The target is a HypC/HybG/HupF family hydrogenase formation chaperone from Chromatiaceae.

Target sequence: MCLGIPMQITAIDGLVARCEAKGAVREATLLMVGPDEVSIGDYVVVHLGHVIERIDAERAAEAWAIYDEMLAVPAAESVPQPQ

Starting nanobody (VHH), numbered sequentially along the chain: QVQLQESGGGLVQAGGSLRLSCAASGSTSSINIMGWYRQAPGKEREFVAGILEVGAAEYADSVKGRFTISRDNAKNTVYLQMNSLKPEDTAVYYCAVLLGGGGFRGFKRVGGADYWGQGTQVTVSS

Predicted structure:
Amino acid sequence: MCLGIPMQITAIDGLVARCEAKGAVREATLLMVGPDEVSIGDYVVVHLGHVIERIDAERAAEAWAIYDEMLAVPAAESVPQPQ
Amino acid sequence: QVQLQESGGGLVQAGGSLRLSCAASGSTSSINIMGWYRQAPGKEREFVAGILEVGAAEYADSVKGRFTISRDNAKNTVYLQMNSLKPEDTAVYYCAVLLGGGGFRGFKRVGGADYWGQGTQVTVSS
């Protein structure tokens, strides 16, 4: 199972997005999406250093519920809700 | 339901400063963007500035370098520090919020916010 990581875009510089989740910061390329299809504040799926999909907050929460269950993450205040 | 309470508007001379505040109450847990729009007489409402919970902000080109947006997440309150005010900044300023996972592309569209304040008048005299 090769799941992308749900993250929020916090900056865009050309074809590179700065993405944040759970205190982690990653740079990811916008080469797999149209740069006009994402903006700062969007939730996205990041895989192998690329933004591959824009998702809404509910889908991001669902994805994190899967990761939280697999990682047994303690004390997460904004635990994604499962569906 | 989110309710927005604005304050801080008023009359100021050109070159002066004002600080706007907007407190959000109600079902605030899904607020993604808090920000400000303005509407001058005879013009359409336009985006001014917005800020994410994590602190990333965007500004309209006309206010960059003069206005600073900030946010106190514990109080669900957004602030707009307006410096070097010009007569063309005269407008009703509206607090606005966007819920969910929408980003600034959506927030900046006309009608792109989910909830709006009643507005506060800012008048800049020459």

All structures and outcomes here are computed predictions, and none has been checked by experiment.

## Candidate 1: G103N and R105K

With G103N and R105K in CDR3, the nanobody ranks worse than the starting design, our template. In the template, the Gly103 backbone hydrogen-bonds to target Asp42. Arg105 bonds to the backbone of target Asp36 and, through its own backbone, to Ser39, while lying near the like-charged target Arg54. The candidate has no reliable docking, so neither substitution can be singled out.

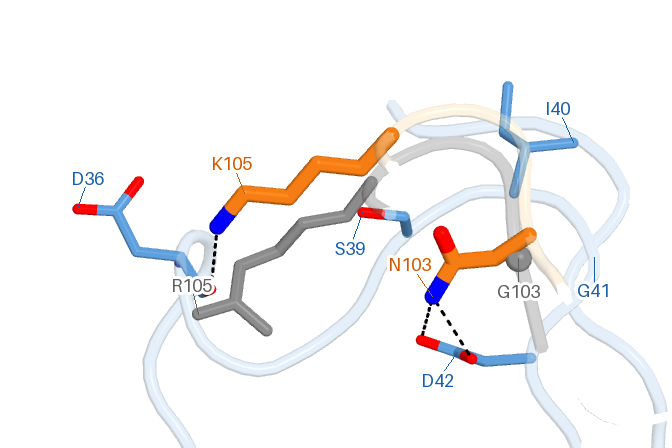
G103N and R105K beside target Asp36, Ser39 and Asp42, with old side chains gray, new ones orange and target residues blue. In every panel, a dashed line is a polar contact in that particular model; the text follows the consensus of the predictions, so the two can differ.

## Candidate 2: N32T and L52F

N32T in CDR1 and L52F in CDR2 together score far below the template. Asn32 normally hydrogen-bonds to target Gln8 and the Gly41 backbone, and Leu52 rests against that same glycine. Threonine may fall short of those partners, or phenylalanine may crowd the site, but the pose is too uncertain to tell.

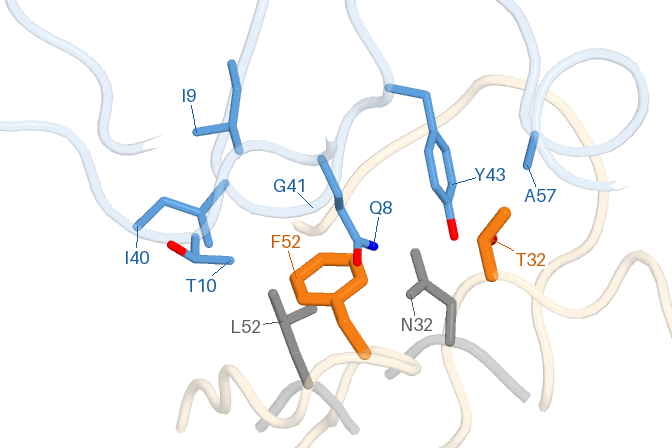
L52F and N32T with target Gln8, Thr10, Ile40 and Gly41.

## Candidate 3: S29F, L98G and G111E

Combining S29F in CDR1 with L98G and G111E in CDR3 ranks lower and leaves the docking uncertain. None of the original residues touches the target consistently, so contacts do not explain the loss. An effect on loop shape is possible.

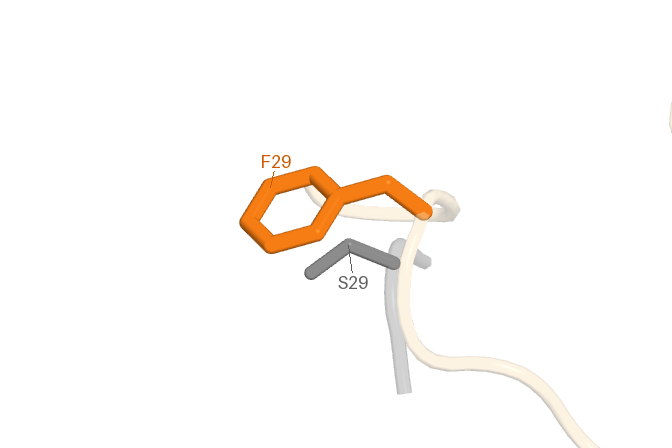
S29F, with no target residue close enough to be drawn.

## Candidate 4: F104N

F104N alone is predicted to be severely damaging. The binder's Phe104 lies against target Ile40, while its backbone hydrogen-bonds to Ser39 and the Ile40 backbone. Asparagine could make the same backbone bonds, yet no dependable pose emerges. I infer that the ring's hydrophobic contact holds this stretch of CDR3 in place.

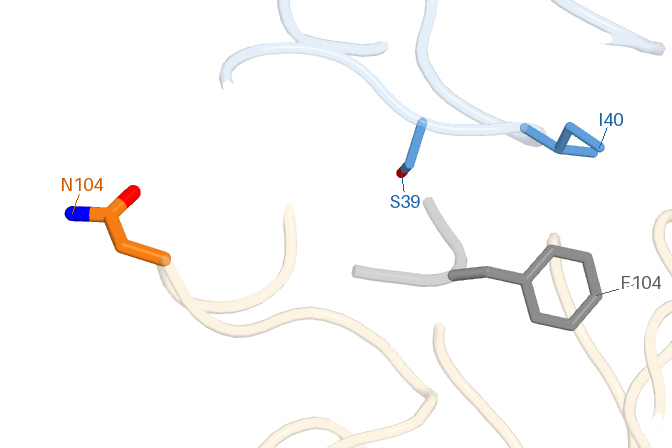
F104N laid onto the earlier design's pose, beside target Ser39 and Ile40.

## Candidate 5: G103N

On its own, G103N ranks worse, again without a settled pose. It is therefore harmful even without R105K. Glycine probably allows the close approach or backbone angles needed to bond to target Asp42.

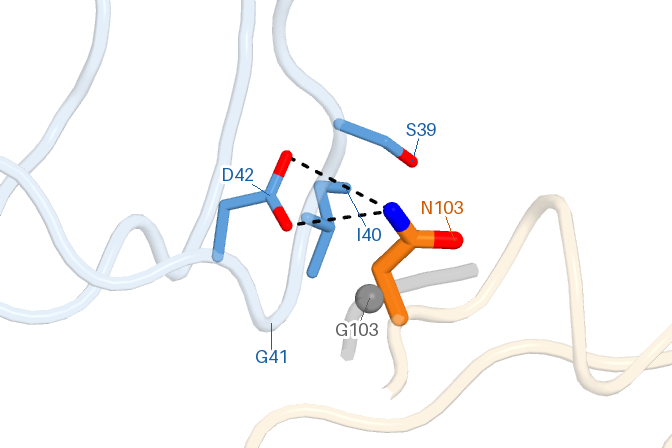
G103N with target Ser39, Ile40, Gly41 and Asp42.

## Candidate 6: L52N and G101I

The pair L52N and G101I ranks much lower, and its placement is unresolved. Asparagine puts a polar group where Leu52 covers target Gly41. Isoleucine adds bulk to CDR3 where Gly101 only grazes target Gly41, Asp42, Tyr43 and Ala57. Either could be responsible.

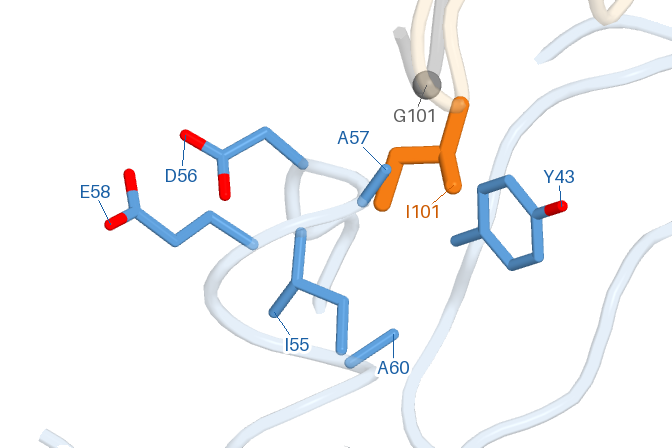
G101I laid onto the earlier design's pose, near target Tyr43, Asp56 and Ala57.

## Candidate 7: G102N and F104V

Substituting G102N and F104V gives a far worse rank and no trustworthy pose. Gly102 only brushes target Gly41 and Asp42, whereas Phe104 makes firm contact with Ile40. Valine may be too short to replace the ring, although G102N could also contribute.

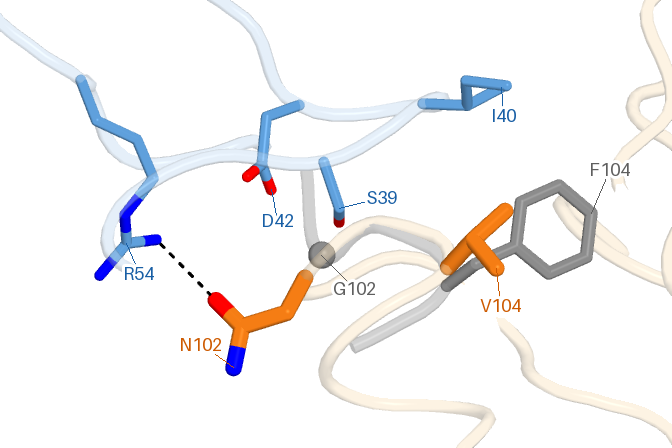
F104V and G102N with target Ser39, Ile40, Asp42 and Arg54.

## Candidate 8: F104A

F104A scores far below the template and cannot be placed reliably. Alanine trims the ring without adding polarity, which suggests that the asparagine variant also suffers from lost hydrophobic surface against target Ile40.

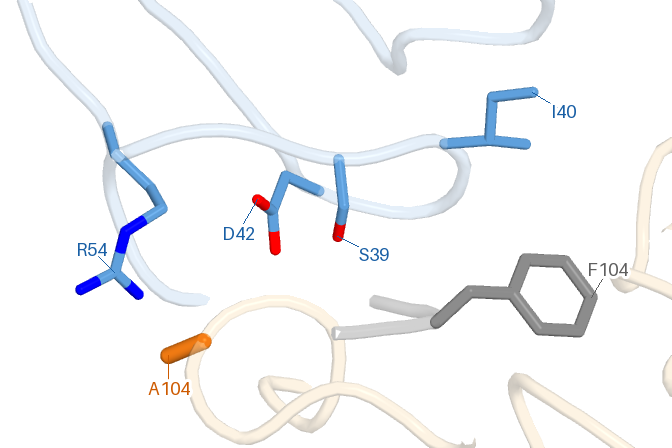
F104A laid onto the earlier design's pose, with target Ser39, Ile40, Asp42 and Arg54.

## Candidate 9: E58L and G101L

Together, E58L and G101L are predicted to be strongly damaging. Glu58 in CDR2 leans on target Ile40, so leucine looks chemically reasonable there, but the docking becomes uncertain. As in candidate 6, a branched hydrophobic residue replaces the binder's Gly101, though neither candidate isolates that change.

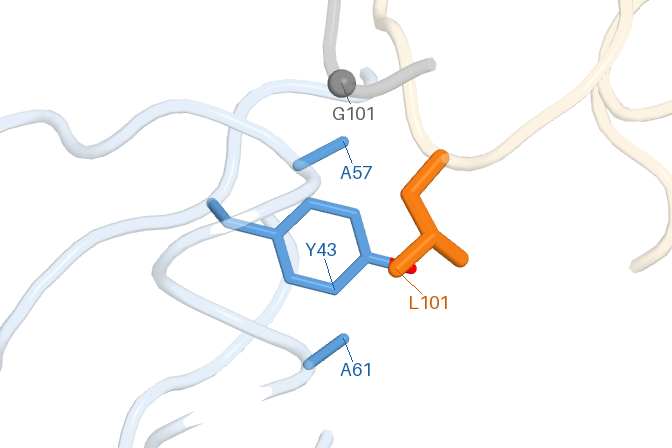
G101L near target Tyr43, Ala57 and Ala61.

## Candidate 10: V54I, E58D and R105E

The combination of V54I, E58D and R105E ranks far lower. The binder's Val54 only skims target Gln8, Thr10 and Glu20. Aspartate shortens the side chain that meets target Ile40, and glutamate reverses the charge of Arg105, which bonds to the target's Asp36 backbone. Without a credible pose, these effects cannot be separated.

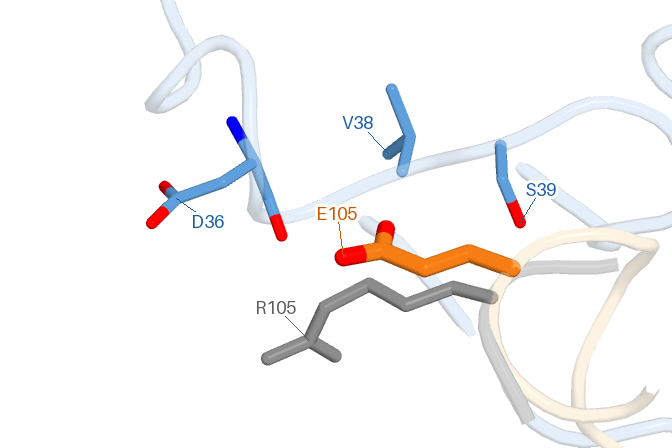
R105E with target Asp36, Val38 and Ser39.

## Candidate 11: R105D and A113V

R105D with A113V ranks better and becomes the template. Asp105 gives up the bond to target Asp36, keeps the backbone bond to Ser39 and now nestles against that serine. The like-charge pairing with target Arg54 disappears, and the binder's Gly100 gains a backbone-to-backbone hydrogen bond with target Ala57.

Position 113 has no steady contact before or after, so R105D is the likelier cause. Relief of repulsion may help, but glutamate also removes the positive charge in candidate 10, where its length or the accompanying substitutions may outweigh that benefit.

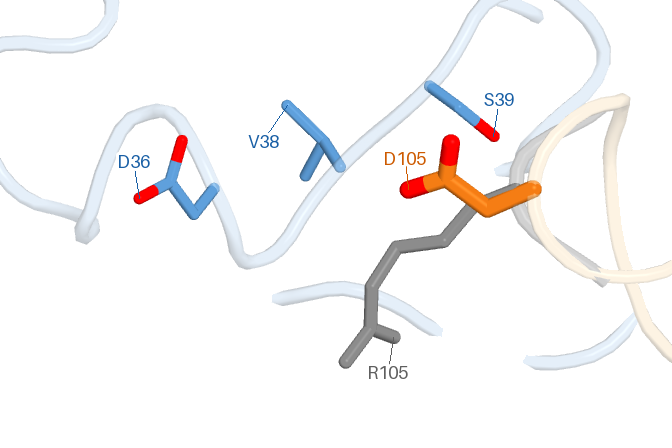
R105D with target Asp36, Val38 and Ser39.

## Candidate 12: G102R

G102R is predicted to be advantageous and is carried forward. Where glycine hardly reaches the target, Arg102 forms a salt bridge with Asp42 and lies along Arg54. The binder's Gly101 also gains a backbone hydrogen bond to target Arg54. These gains apparently outweigh the cost of bringing positive charges together.

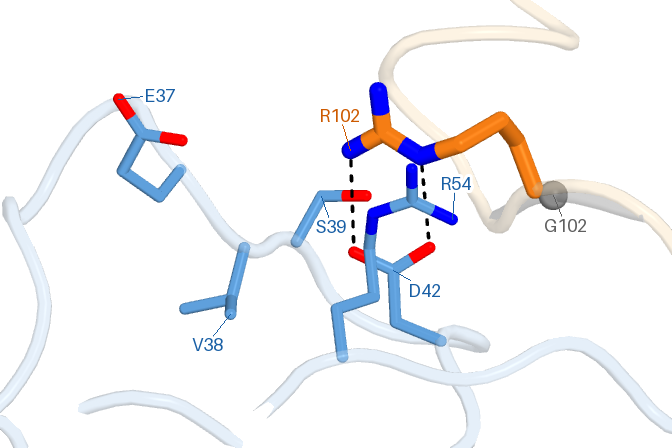
G102R with target Glu37, Ser39, Asp42 and Arg54.

## Candidate 13: E53S and G101R

Adding E53S in CDR2 and G101R scores above the template, and both are kept. Position 53 stays without a steady contact, and Arg101 makes the same backbone bond to target Arg54 as glycine. Contacts do not account for the gain, though a more positive binder may suit this acidic target.

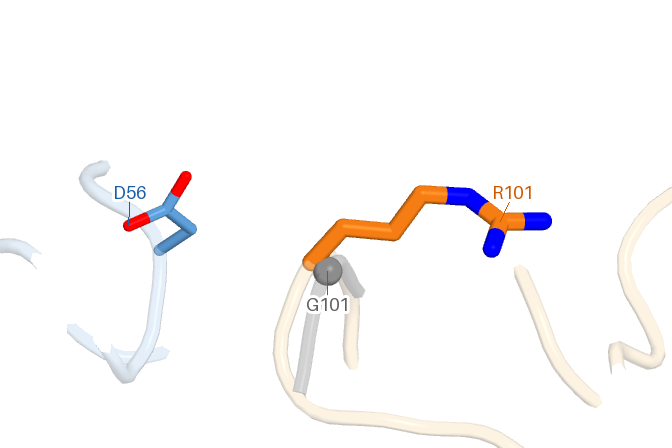
G101R near target Asp56.

## Candidate 14: V54L, V110P and G111E

With V54L, V110P and G111E, the design ranks higher and becomes the template. Leu54 in CDR2 settles against target Thr10 and Glu20, which valine only skims. Its longer reach is the visible explanation. Positions 110 and 111 make no steady contact before or after, but could help by shaping CDR3.

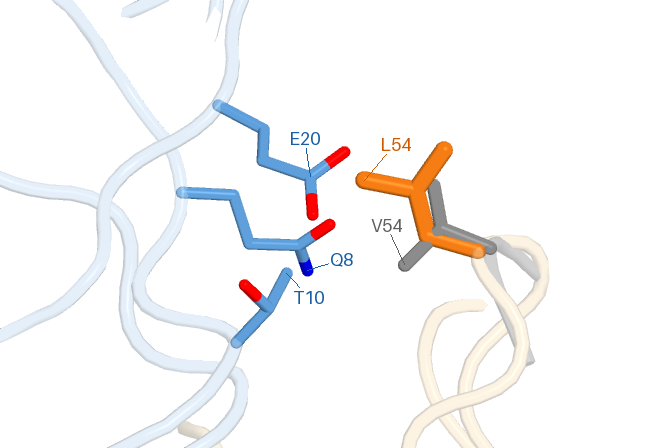
V54L with target Gln8, Thr10 and Glu20.

## Candidate 15: R101G and D105S

R101G paired with D105S ranks far worse. In this template Arg101 only grazes target Asp56, and glycine restores the backbone bond to target Arg54. Ser105 keeps the backbone bond to target Ser39 and trades aspartate's close packing for another hydrogen bond, while Leu52 gains contact with target Thr10. The contacts hardly explain so large a drop, and the loss of either charged side chain may matter.

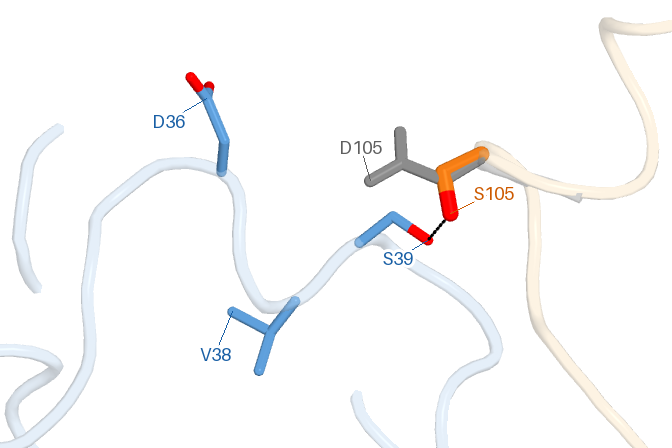
D105S with target Asp36, Val38 and Ser39.

## Candidate 16: L52I, G103L and D105S

The set L52I, G103L and D105S scores far below the template, with no convincing docking. It reshapes the residue over target Gly41, adds bulk where the backbone bonds to Asp42, and removes the aspartate lying against Ser39. Given the G103N result, Leu103 is a reasonable suspect, but the others may contribute.

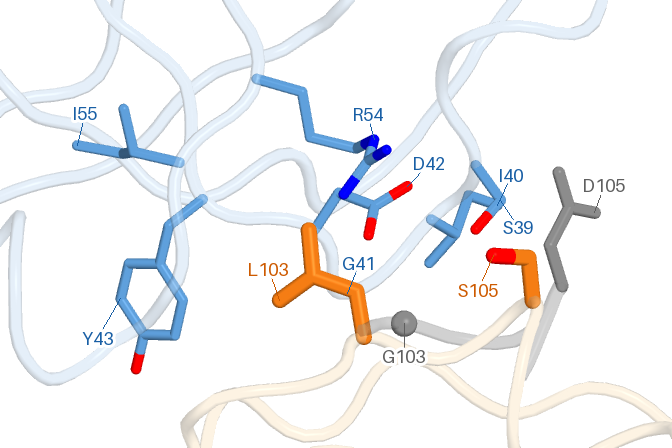
G103L and D105S laid onto the earlier design's pose, with target Ser39, Asp42 and Arg54.

## Candidate 17: L52S and R102E

L52S and R102E together rank much lower, leaving the pose undetermined. Serine removes most of the side chain covering target Gly41. Glutamate cannot make the salt bridge with target Asp42 and would probably repel it. Both changes could plausibly cause the loss.

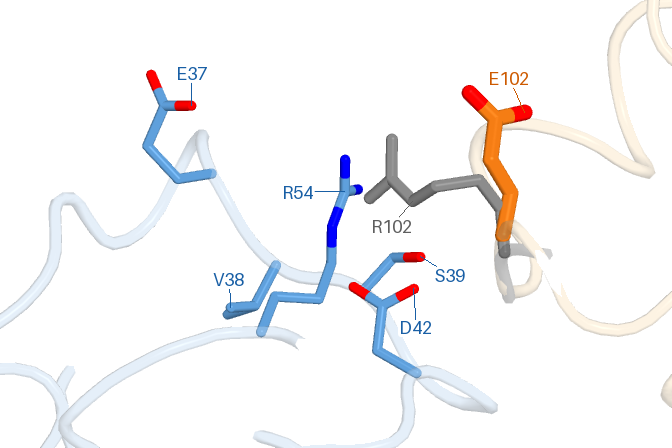
R102E with target Glu37, Ser39, Asp42 and Arg54.

## What the target favors

The best design is candidate 14, which carries E53S, V54L, G101R, G102R, R105D, V110P, G111E and A113V. It ranks far above the start and has a confidently predicted interface.

Final sequence: QVQLQESGGGLVQAGGSLRLSCAASGSTSSINIMGWYRQAPGKEREFVAGILSLGAAEYADSVKGRFTISRDNAKNTVYLQMNSLKPEDTAVYYCAVLLGRRGFDGFKRPEGVDYWGQGTQVTVSS

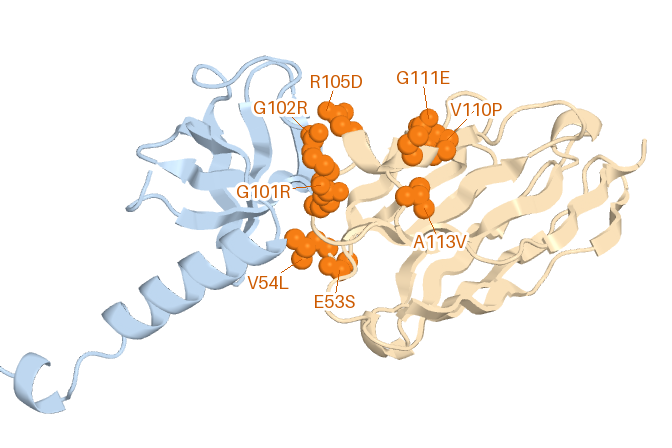
The final complex, with the target pale blue, the binder pale orange and side chains that differ from the start as orange spheres.

The predictions favor a CDR3 whose backbone hydrogen-bonds along target Ser39 to Asp42. The clearest preferences, each tested by single substitution, are arginine at 102 for target Asp42, glycine at 103, and the large hydrophobic Phe104 against target Ile40. Asp105 against target Ser39 and arginine at 101 are also favored, though both are tested only alongside other changes. The binder's Gly100 adds a backbone bond to target Ala57.

On the neighboring surface, the modelled interface uses the amide of Asn32 for target Gln8 and Gly41, Leu52 over Gly41, Leu54 against Thr10 and Glu20, and the small Ala56 against Thr10.

The predictions argue most firmly against a small or polar residue at binder position 104 and against replacing Gly103. With less certainty, because the substitutions come in groups, they also disfavor replacing Leu52, branched hydrophobic residues at 101, an acid at 102 and serine at 105.